# Designing a minibinder against TsaE

The target is TsaE from Halanaerobiales, a tRNA threonylcarbamoyladenosine biosynthesis protein.

Target sequence: MDDNILTIISSSEDETYSLGENIGELVEAGQIILLAGDLGAGKTVLAQGICSGLGVLEDVTSPTFNIINEYEGDFTVYHMDLYRLEKDEELYDLAIEEYLDSDGVVIIEWPDLAYDLLPPDFIYIRINRLSEEEREISIEGEGERSLTLLERLEEYVDFGY

Starting binder, 83 residues: MSFTREELYELSEAARAALRRKIAAIEAEGEPKSLEGIKDYRYLRSALAVAERYLANGGDVEALTPRELRFLRVEAYIELRAR

Folding the sequences together gives this model.
């Protein structure tokens, strides 16, 4: 049994945001967080929560058109959306690998194109829609930093479930 | 999510069947190479392993760690919502 996967039912955008805040509070420098899920699943809401937990005070908006938004919190936070990218060449043109190798925190929505550039330590979060309000959220860690974060996060989710 | 013992058992049987179908479909196409595909396949296999352990032990929650039990309860809830 892989003990690297934590699953949660979120009943609302507020709960999804709060999960993000809990994650952000536990993040260390250099953490990479990948957000997967269909359009409207709640990836940006979760990212907003994570940024709030990281101490970002600015309004966090979807980076779909800018591709990369940069914020300052407890660390520099790079919030990316790769949805509009089609080819590996675009990743190199944007120097995505440099962000992934930095001491900043990197949050990537629609991460598939970046797969070959990922270092061996990241959190992968999938959000599946169950209904208009409900989401199933799975959180998987790879690497020592991310597995430690997952263990600490589990204390938050055990309080009533 | 609170289920009676009988509810959890029945929903876990449904989850096992659904997970087996999804996994079989993936395996018929060949093992995935993309990030999303690899993670989806790993997730489904992990969920199936938990459901199978629970059911093989006659619905004994003591056969599962707390994290595994949470995973099972989530998969049971997903089946409940699909009805």
């Amino acid at each position: 049994m892989d003990d690297n996967i934590l699953t949660i039912i979120s009943s609302s955008e507020d709960e999804t945001y709060s999960l993000g805040e809990n994650i952000g509070e536990l993040v260390e420098a250099g953490q990479i967080i990948l957000l997967a899920g269909d359009l409207g699943a709640g990836k940006t809401v979760l990212a907003q929560g994570i940024c709030s937990g990281l101490g970002v005070l600015e309004d966090v908006t979807s980076p779909t058109f800018n591709i990369i938004n940069e914020y300052e919190g407890d660390f520099t936070v790079y919030h990316m959306d790769l949805y509009r990218l089609e080819k590996d060449e675009e990743l190199y043109d944007l120097a995505i690998e440099e962000y992934l190798d930095s001491d900043g925190v990197v949050i990537i929505e629609w991460p598939d194109l970046a797969y070959d550039l990922l270092p061996p330590d990241f959190i992968y979060i999938r959000i599946n829609r169950l209904s208009e309000e409900e989401r199933e959220i799975s959180i998987e860690g790879e690497g020592e930093r991310s597995l430690t974060l997952l263990e600490r996060l589990e204390e938050y989710v055990d309080f009533g479930y | 999510m609170s289920f009676t013992r009988e509810e959890l058992y029945e929903l876990s049987e449904a989850a096992r069947a659904a997970l087996r179908r999804k996994i079989a479909a993936i395996e018929a196409e060949g093992e995935p190479k993309s990030l999303e595909g690899i993670k989806d396949y790993r997730y489904l296999r992990s969920a199936l392993a938990v459901a199978e352990r629970y059911l093989a032990n006659g619905g004994d929650v003591e056969a599962l760690t707390p994290r595994e039990l949470r995973f099972l309860r989530v998969e049971a809830y997903i089946e409940l919502r699909a009805r």

All structures and binding outcomes here come from computation, and none has been measured.

The binder lays its second and third helices across the target's strands. On helix 2, Leu35 sits by target Tyr115 and Tyr124, while Lys39 and Arg42 pair with target Glu140 and Glu142. On helix 3, Phe71, Val74 and Tyr77 follow the strand containing target Ile5, Thr7 and Ile9, while Arg67 and Arg70 reach nearby acidic residues.

Each step makes swaps in the template, the best design so far, and is compared with it. Swapped residues always belong to the binder.

## Tyr43Lys/Phe71His

Tyr43 touches target Ile5, Thr7 and Ser138 and hydrogen-bonds to Glu136. Phe71 rests on target Met1, Ile5 and Thr7.

Predicted affinity is about unchanged, and the template stays. Lys43 forms a salt bridge with Glu136, while His71 keeps a ring against Ile5 and Thr7 and hydrogen-bonds to the Ile5 backbone. These polar contacts may offset the lost packing.

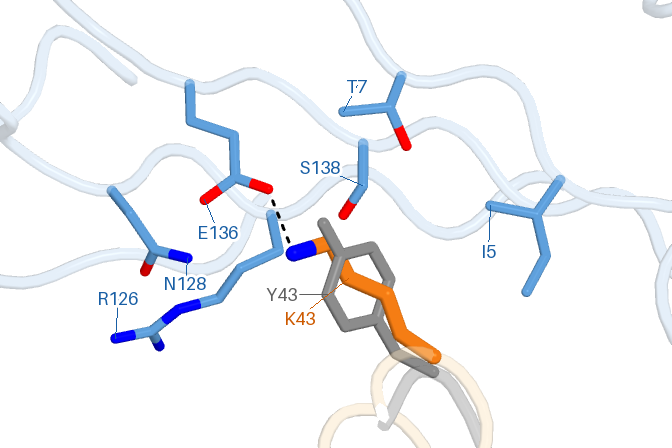
Tyr43Lys near target Thr7, Glu136 and Ser138, with the old side chain gray, the new one orange and target residues blue. These views use one predicted model apiece and draw its polar contacts as dashes; the discussion ignores those that don't recur across predictions.

## Leu35Arg/Phe71Ala

Leu35 nestles among target Pro111, Asp112, Tyr115 and Tyr124. Phe71 covers Ile5 and Thr7 on the target strand.

The variant comes out far behind in the prediction, with no reliable placement. A charge in a largely hydrophobic patch and a missing ring could each be responsible.

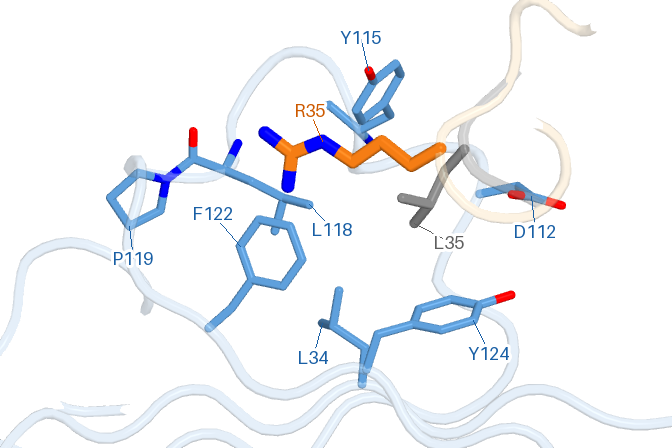
Leu35Arg, overlaid on the template's pose, near target Tyr115, Phe122 and Tyr124.

## Arg42Lys/Arg70Asp

Arg42 pairs with target Glu140 and Glu142. Arg70 pairs with target Asp158 and hydrogen-bonds to the Val157 backbone.

Predicted affinity is much lower, and the binding arrangement is uncertain. Lysine preserves its position's charge, so the likelier culprit is aspartate facing an acidic surface.

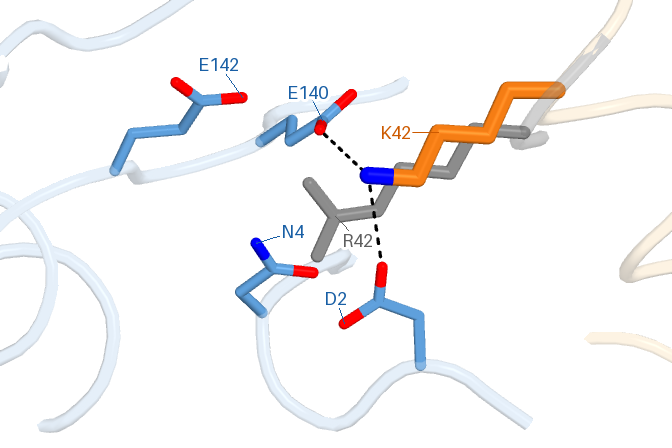
Arg42Lys beside target Glu140 and Glu142.

## Arg67Ser/Arg70Met

Arg67 bonds to target Glu154 and the Asp3 backbone. Arg70 holds target Val157 and Asp158.

This pair falls far behind in the prediction and yields no dependable complex. Neither replacement can make a salt bridge, and serine is probably too short to compensate through packing.

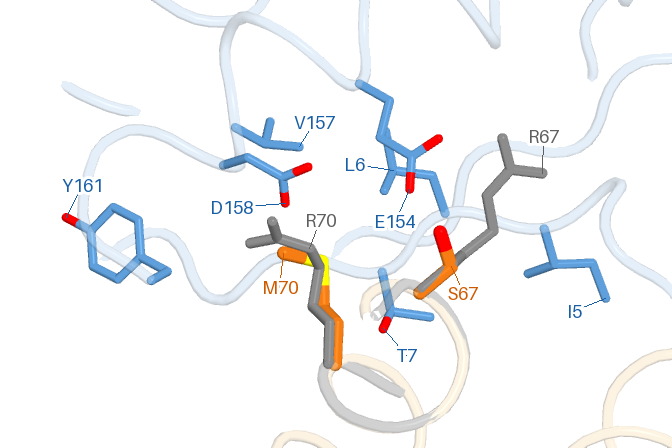
Arg67Ser/Arg70Met, overlaid on the template's pose, near target Glu154, Val157 and Asp158.

## Lys39Asp/Glu68Arg

Lys39 lies along target Phe122 and Tyr124, its tip pairing with Glu140 and Glu142. Glu68 touches target Met1.

Predicted affinity drops steeply, and the model cannot settle on a pose. Aspartate plausibly repels the glutamates, though Arg68 may also contribute.

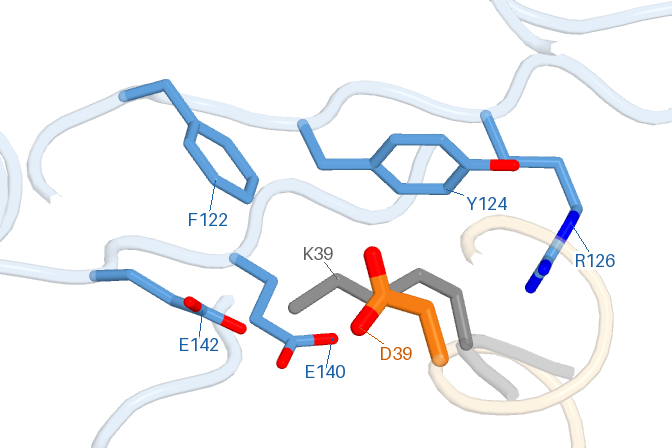
Lys39Asp, overlaid on the template's pose, near target Phe122, Glu140 and Glu142.

## Ser2His/Arg73Tyr

Neither Ser2, in a loop, nor Arg73, on helix 3, touches the target consistently.

The variant comes out ahead in the prediction and becomes the template. Tyr73 packs against target Tyr161, and binder Tyr43 gains contact with target Arg126. His2 stays unengaged, so the added aromatic contact is the likelier explanation, though it is not tested alone.

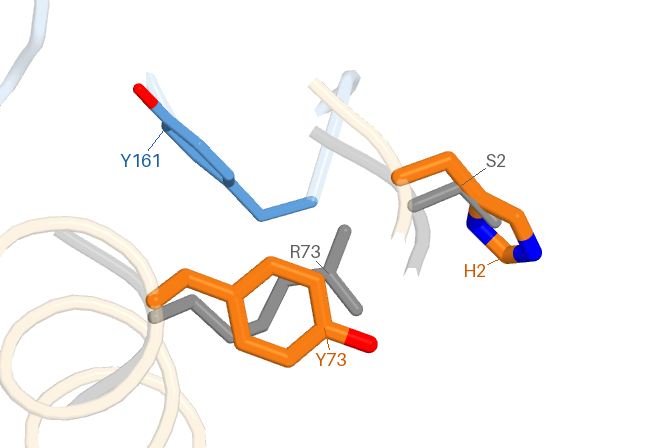
Ser2His/Arg73Tyr, shown with target Tyr161.

## Leu35Glu/Phe71Asp

Leu35 still sits between target Tyr115 and Tyr124, and Phe71 lies over target Ile5 and Thr7.

Predicted affinity is far lower, with no trustworthy pose. Burying carboxylates at these sites would strip them of water, and Glu35 would also approach target Asp112.

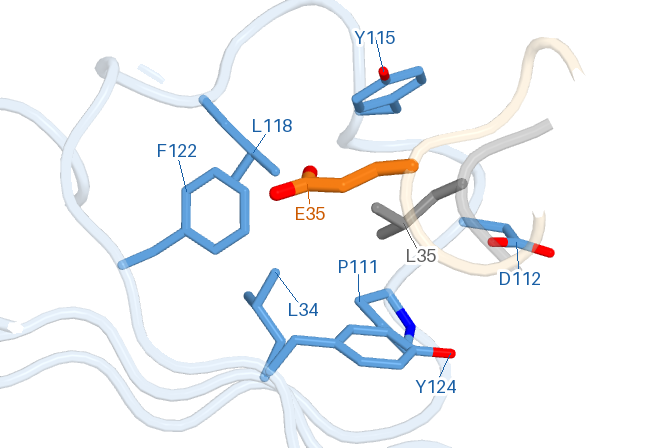
Leu35Glu, overlaid on the template's pose, near target Asp112, Tyr115 and Tyr124.

## Leu35Phe/Arg70Ile

Leu35 occupies the target's Tyr115 patch. In this template, Arg70 touches target Thr7 and Tyr161, pairs with Glu154 and bonds to the Val157 backbone.

The prediction puts this variant far behind. Phe35 reaches target Leu34, Leu118 and Phe122, but binder Ile38 and Lys39 lose packing, suggesting crowding. Ile70 touches target Phe159 and Tyr161 without replacing arginine's polar bonds.

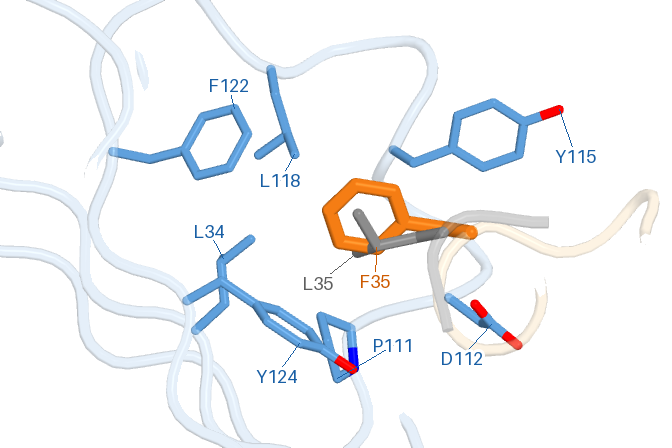
Leu35Phe among target Leu34, Tyr115, Leu118 and Phe122.

## Lys39Phe/Tyr73Arg

Lys39 combines packing on target Phe122 and Tyr124 with salt bridges to Glu140 and Glu142. Tyr73 touches target Tyr161.

The prediction is roughly a tie, so the template stands. Phe39 packs against the same partners without salt bridges, while Arg73 loses Tyr161. Position 39 apparently needs no charge, and a gain there may mask a loss at 73.

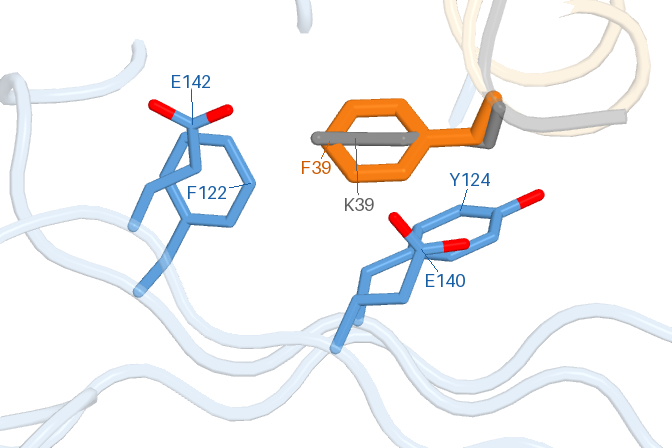
Lys39Phe beside target Phe122, Tyr124, Glu140 and Glu142.

## Lys39Asn/Phe71Ala

Lys39 stretches from target Phe122 and Tyr124 to the glutamates. Phe71 covers target Ile5 and Thr7.

Predicted affinity falls sharply. Asn39 retains only Tyr124, and Ala71 makes no consistent contact. Both side chains seem too short for their sites.

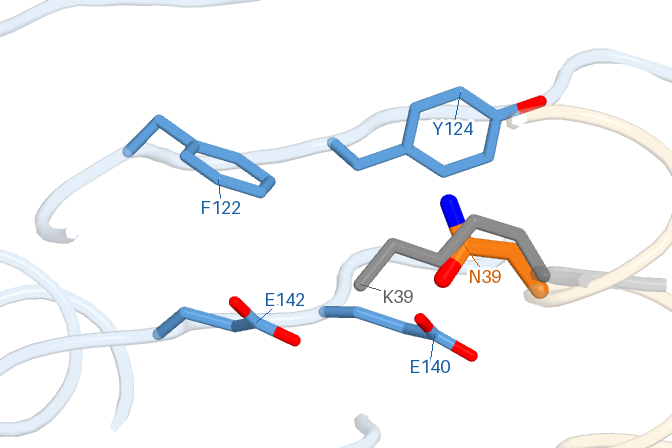
Lys39Asn near target Phe122, Tyr124 and Glu140.

## Glu36Lys/Arg70Met

Glu36 makes a backbone hydrogen bond with target Asp112, despite their like charges. Arg70 bonds to target Glu154 and Val157.

The variant lands far behind in the prediction, without a credible pose. Lysine should ease the repulsion, so suspicion falls on losing Arg70, although the effects cannot be separated.

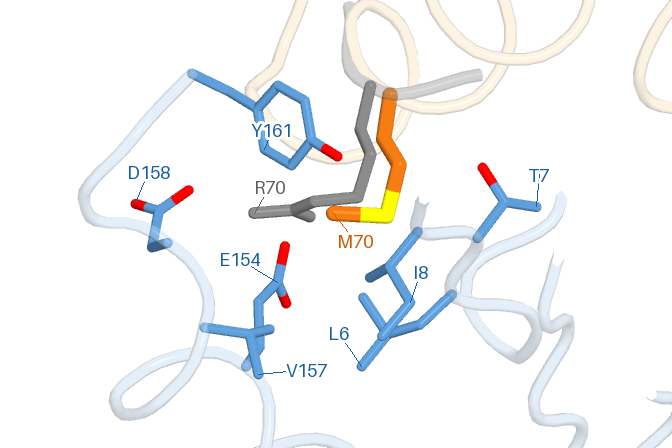
Arg70Met, overlaid on the template's pose, near target Glu154, Val157 and Tyr161.

## Leu35Met/Phe71Val

Leu35 contacts target Pro111, Asp112, Tyr115 and Tyr124, while Phe71 contacts target Ile5 and Thr7.

Predicted affinity is lower. Met35 extends to target Leu118 and Phe122, but binder Ile38, Lys39 and Arg42 each give up contact. Val71 only grazes Thr7. Shape appears to matter as well as hydrophobicity.

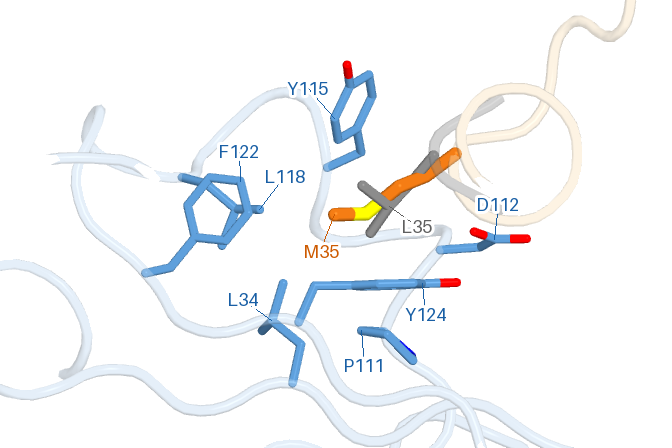
Leu35Met among target Tyr115, Leu118, Phe122 and Tyr124.

## Lys39Met/Arg67Phe

Lys39 packs on target Phe122 and Tyr124 and pairs with Glu140 and Glu142. Arg67 touches target Leu6 and bonds to Glu154 and the Asp3 backbone.

Predicted affinity is higher, and this becomes the template. Met39 keeps Phe122, Tyr124 and Glu140. Phe67 settles among target Asp3, Ile5, Leu6, Leu150, Glu151 and Glu154. Nonpolar burial probably outweighs the lost salt bridges, though neither swap can take sole credit.

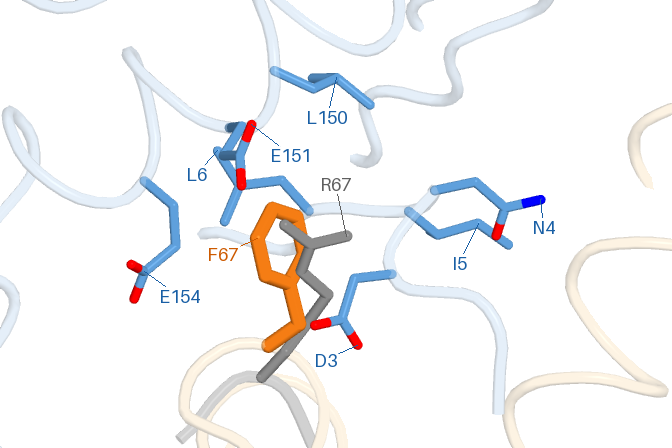
Arg67Phe among target Ile5, Leu6, Leu150 and Glu154.

## Leu35Glu/Phe67Gln

Leu35 now touches target Leu118 along with its earlier partners. Phe67 lies against target Ile5, Leu6 and Leu150.

This variant trails far behind in the prediction. Glu35 keeps only target Tyr115. Gln67 hydrogen-bonds to target Glu154 but leaves Ile5, Leu6 and Leu150, and binder Arg70 loses its bond to target Val157. The new polar contacts seem a poor trade for hydrophobic packing.

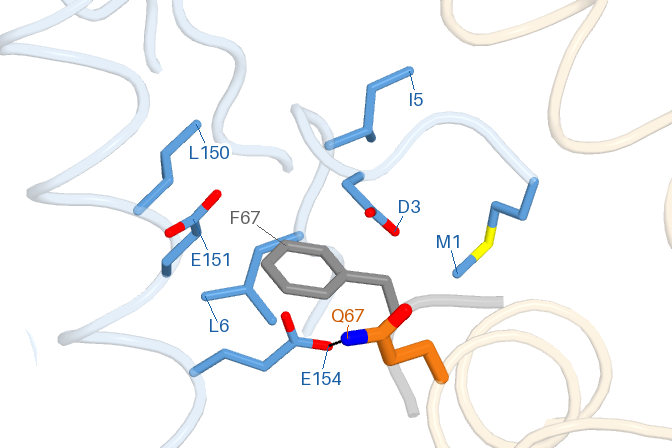
Phe67Gln near target Ile5, Leu6, Leu150 and Glu154.

## Arg42Ser/Glu68Phe

Arg42 now pairs with target Glu142 alone, and Glu68 touches target Met1.

Predicted affinity is much lower, and no convincing pose emerges. With Lys39 already replaced, serine removes the remaining positive partner of Glu142. That may explain the loss, but Phe68 could share the blame.

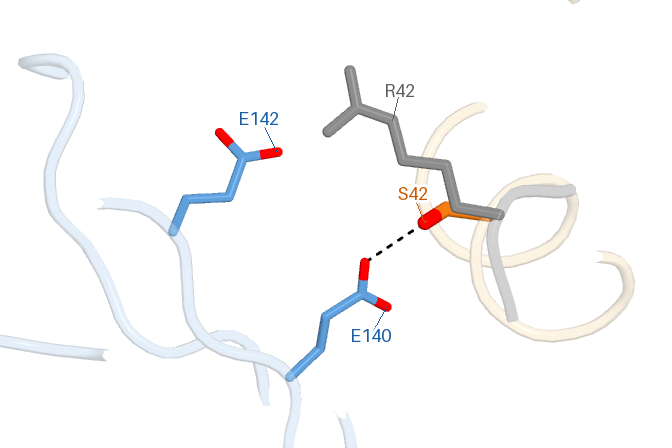
Arg42Ser beside target Glu140 and Glu142.

## Pro66Lys/Arg70Glu

Pro66 brushes target Glu154 and Tyr161. Arg70 packs against target Leu6, Thr7 and Tyr161 and bonds to Glu154 and Val157.

The variant comes out behind in the prediction. Lys66 touches target Glu154 and Phe159. Glu70 also touches Phe159, but loses arginine's bonds and brings a like charge near Glu154, the probable cost.

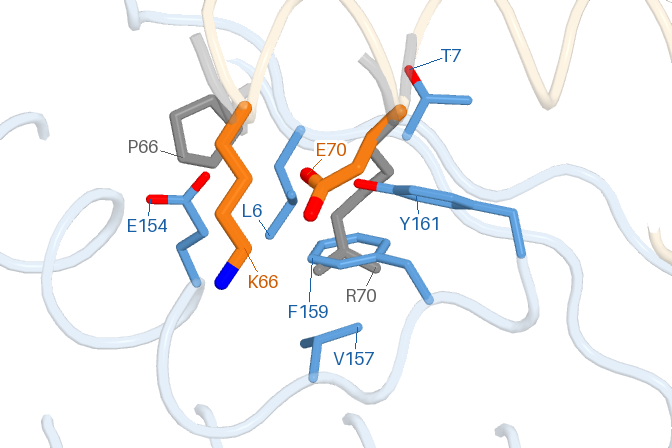
Pro66Lys/Arg70Glu near target Glu154, Val157, Phe159 and Tyr161.

## The resulting design

The best design carries Ser2His/Lys39Met/Arg67Phe/Arg73Tyr. Its predicted affinity is higher than the starting binder's, and its interface is modelled with confidence.

Final sequence: MHFTREELYELSEAARAALRRKIAAIEAEGEPKSLEGIMDYRYLRSALAVAERYLANGGDVEALTPFELRFLYVEAYIELRAR

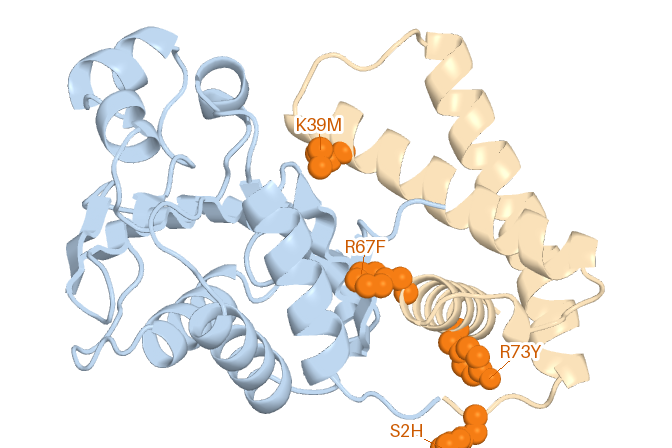
The final complex, with the target pale blue, the binder pale orange and side chains that differ from the start as orange spheres.

## What this target wants

Because swaps come in pairs, preferences at single positions remain inferences.

On binder helix 2, the predictions favor leucine at 35, against target Tyr115 and Tyr124. Position 39 suits a long side chain that covers target Phe122 and Tyr124, with methionine in the best design. Arginine is best retained at 42, facing target Glu142. Position 43 appears to accept tyrosine or lysine, both bonding to target Glu136.

On helix 3, they favor phenylalanine at 67, against target Leu6 and Leu150, a ring at 71 over target Ile5 and Thr7, and tyrosine at 73 beside target Tyr161. Position 70 appears to need arginine, which combines packing with bonds to target Glu154 and the Val157 backbone. Val74, Tyr77 and Arg81 extend the interface but are untested.

The predictions argue against charge or extra bulk at 35, short polar residues at 39 and 67, small or acidic residues at 71, and any of the tested replacements for Arg70.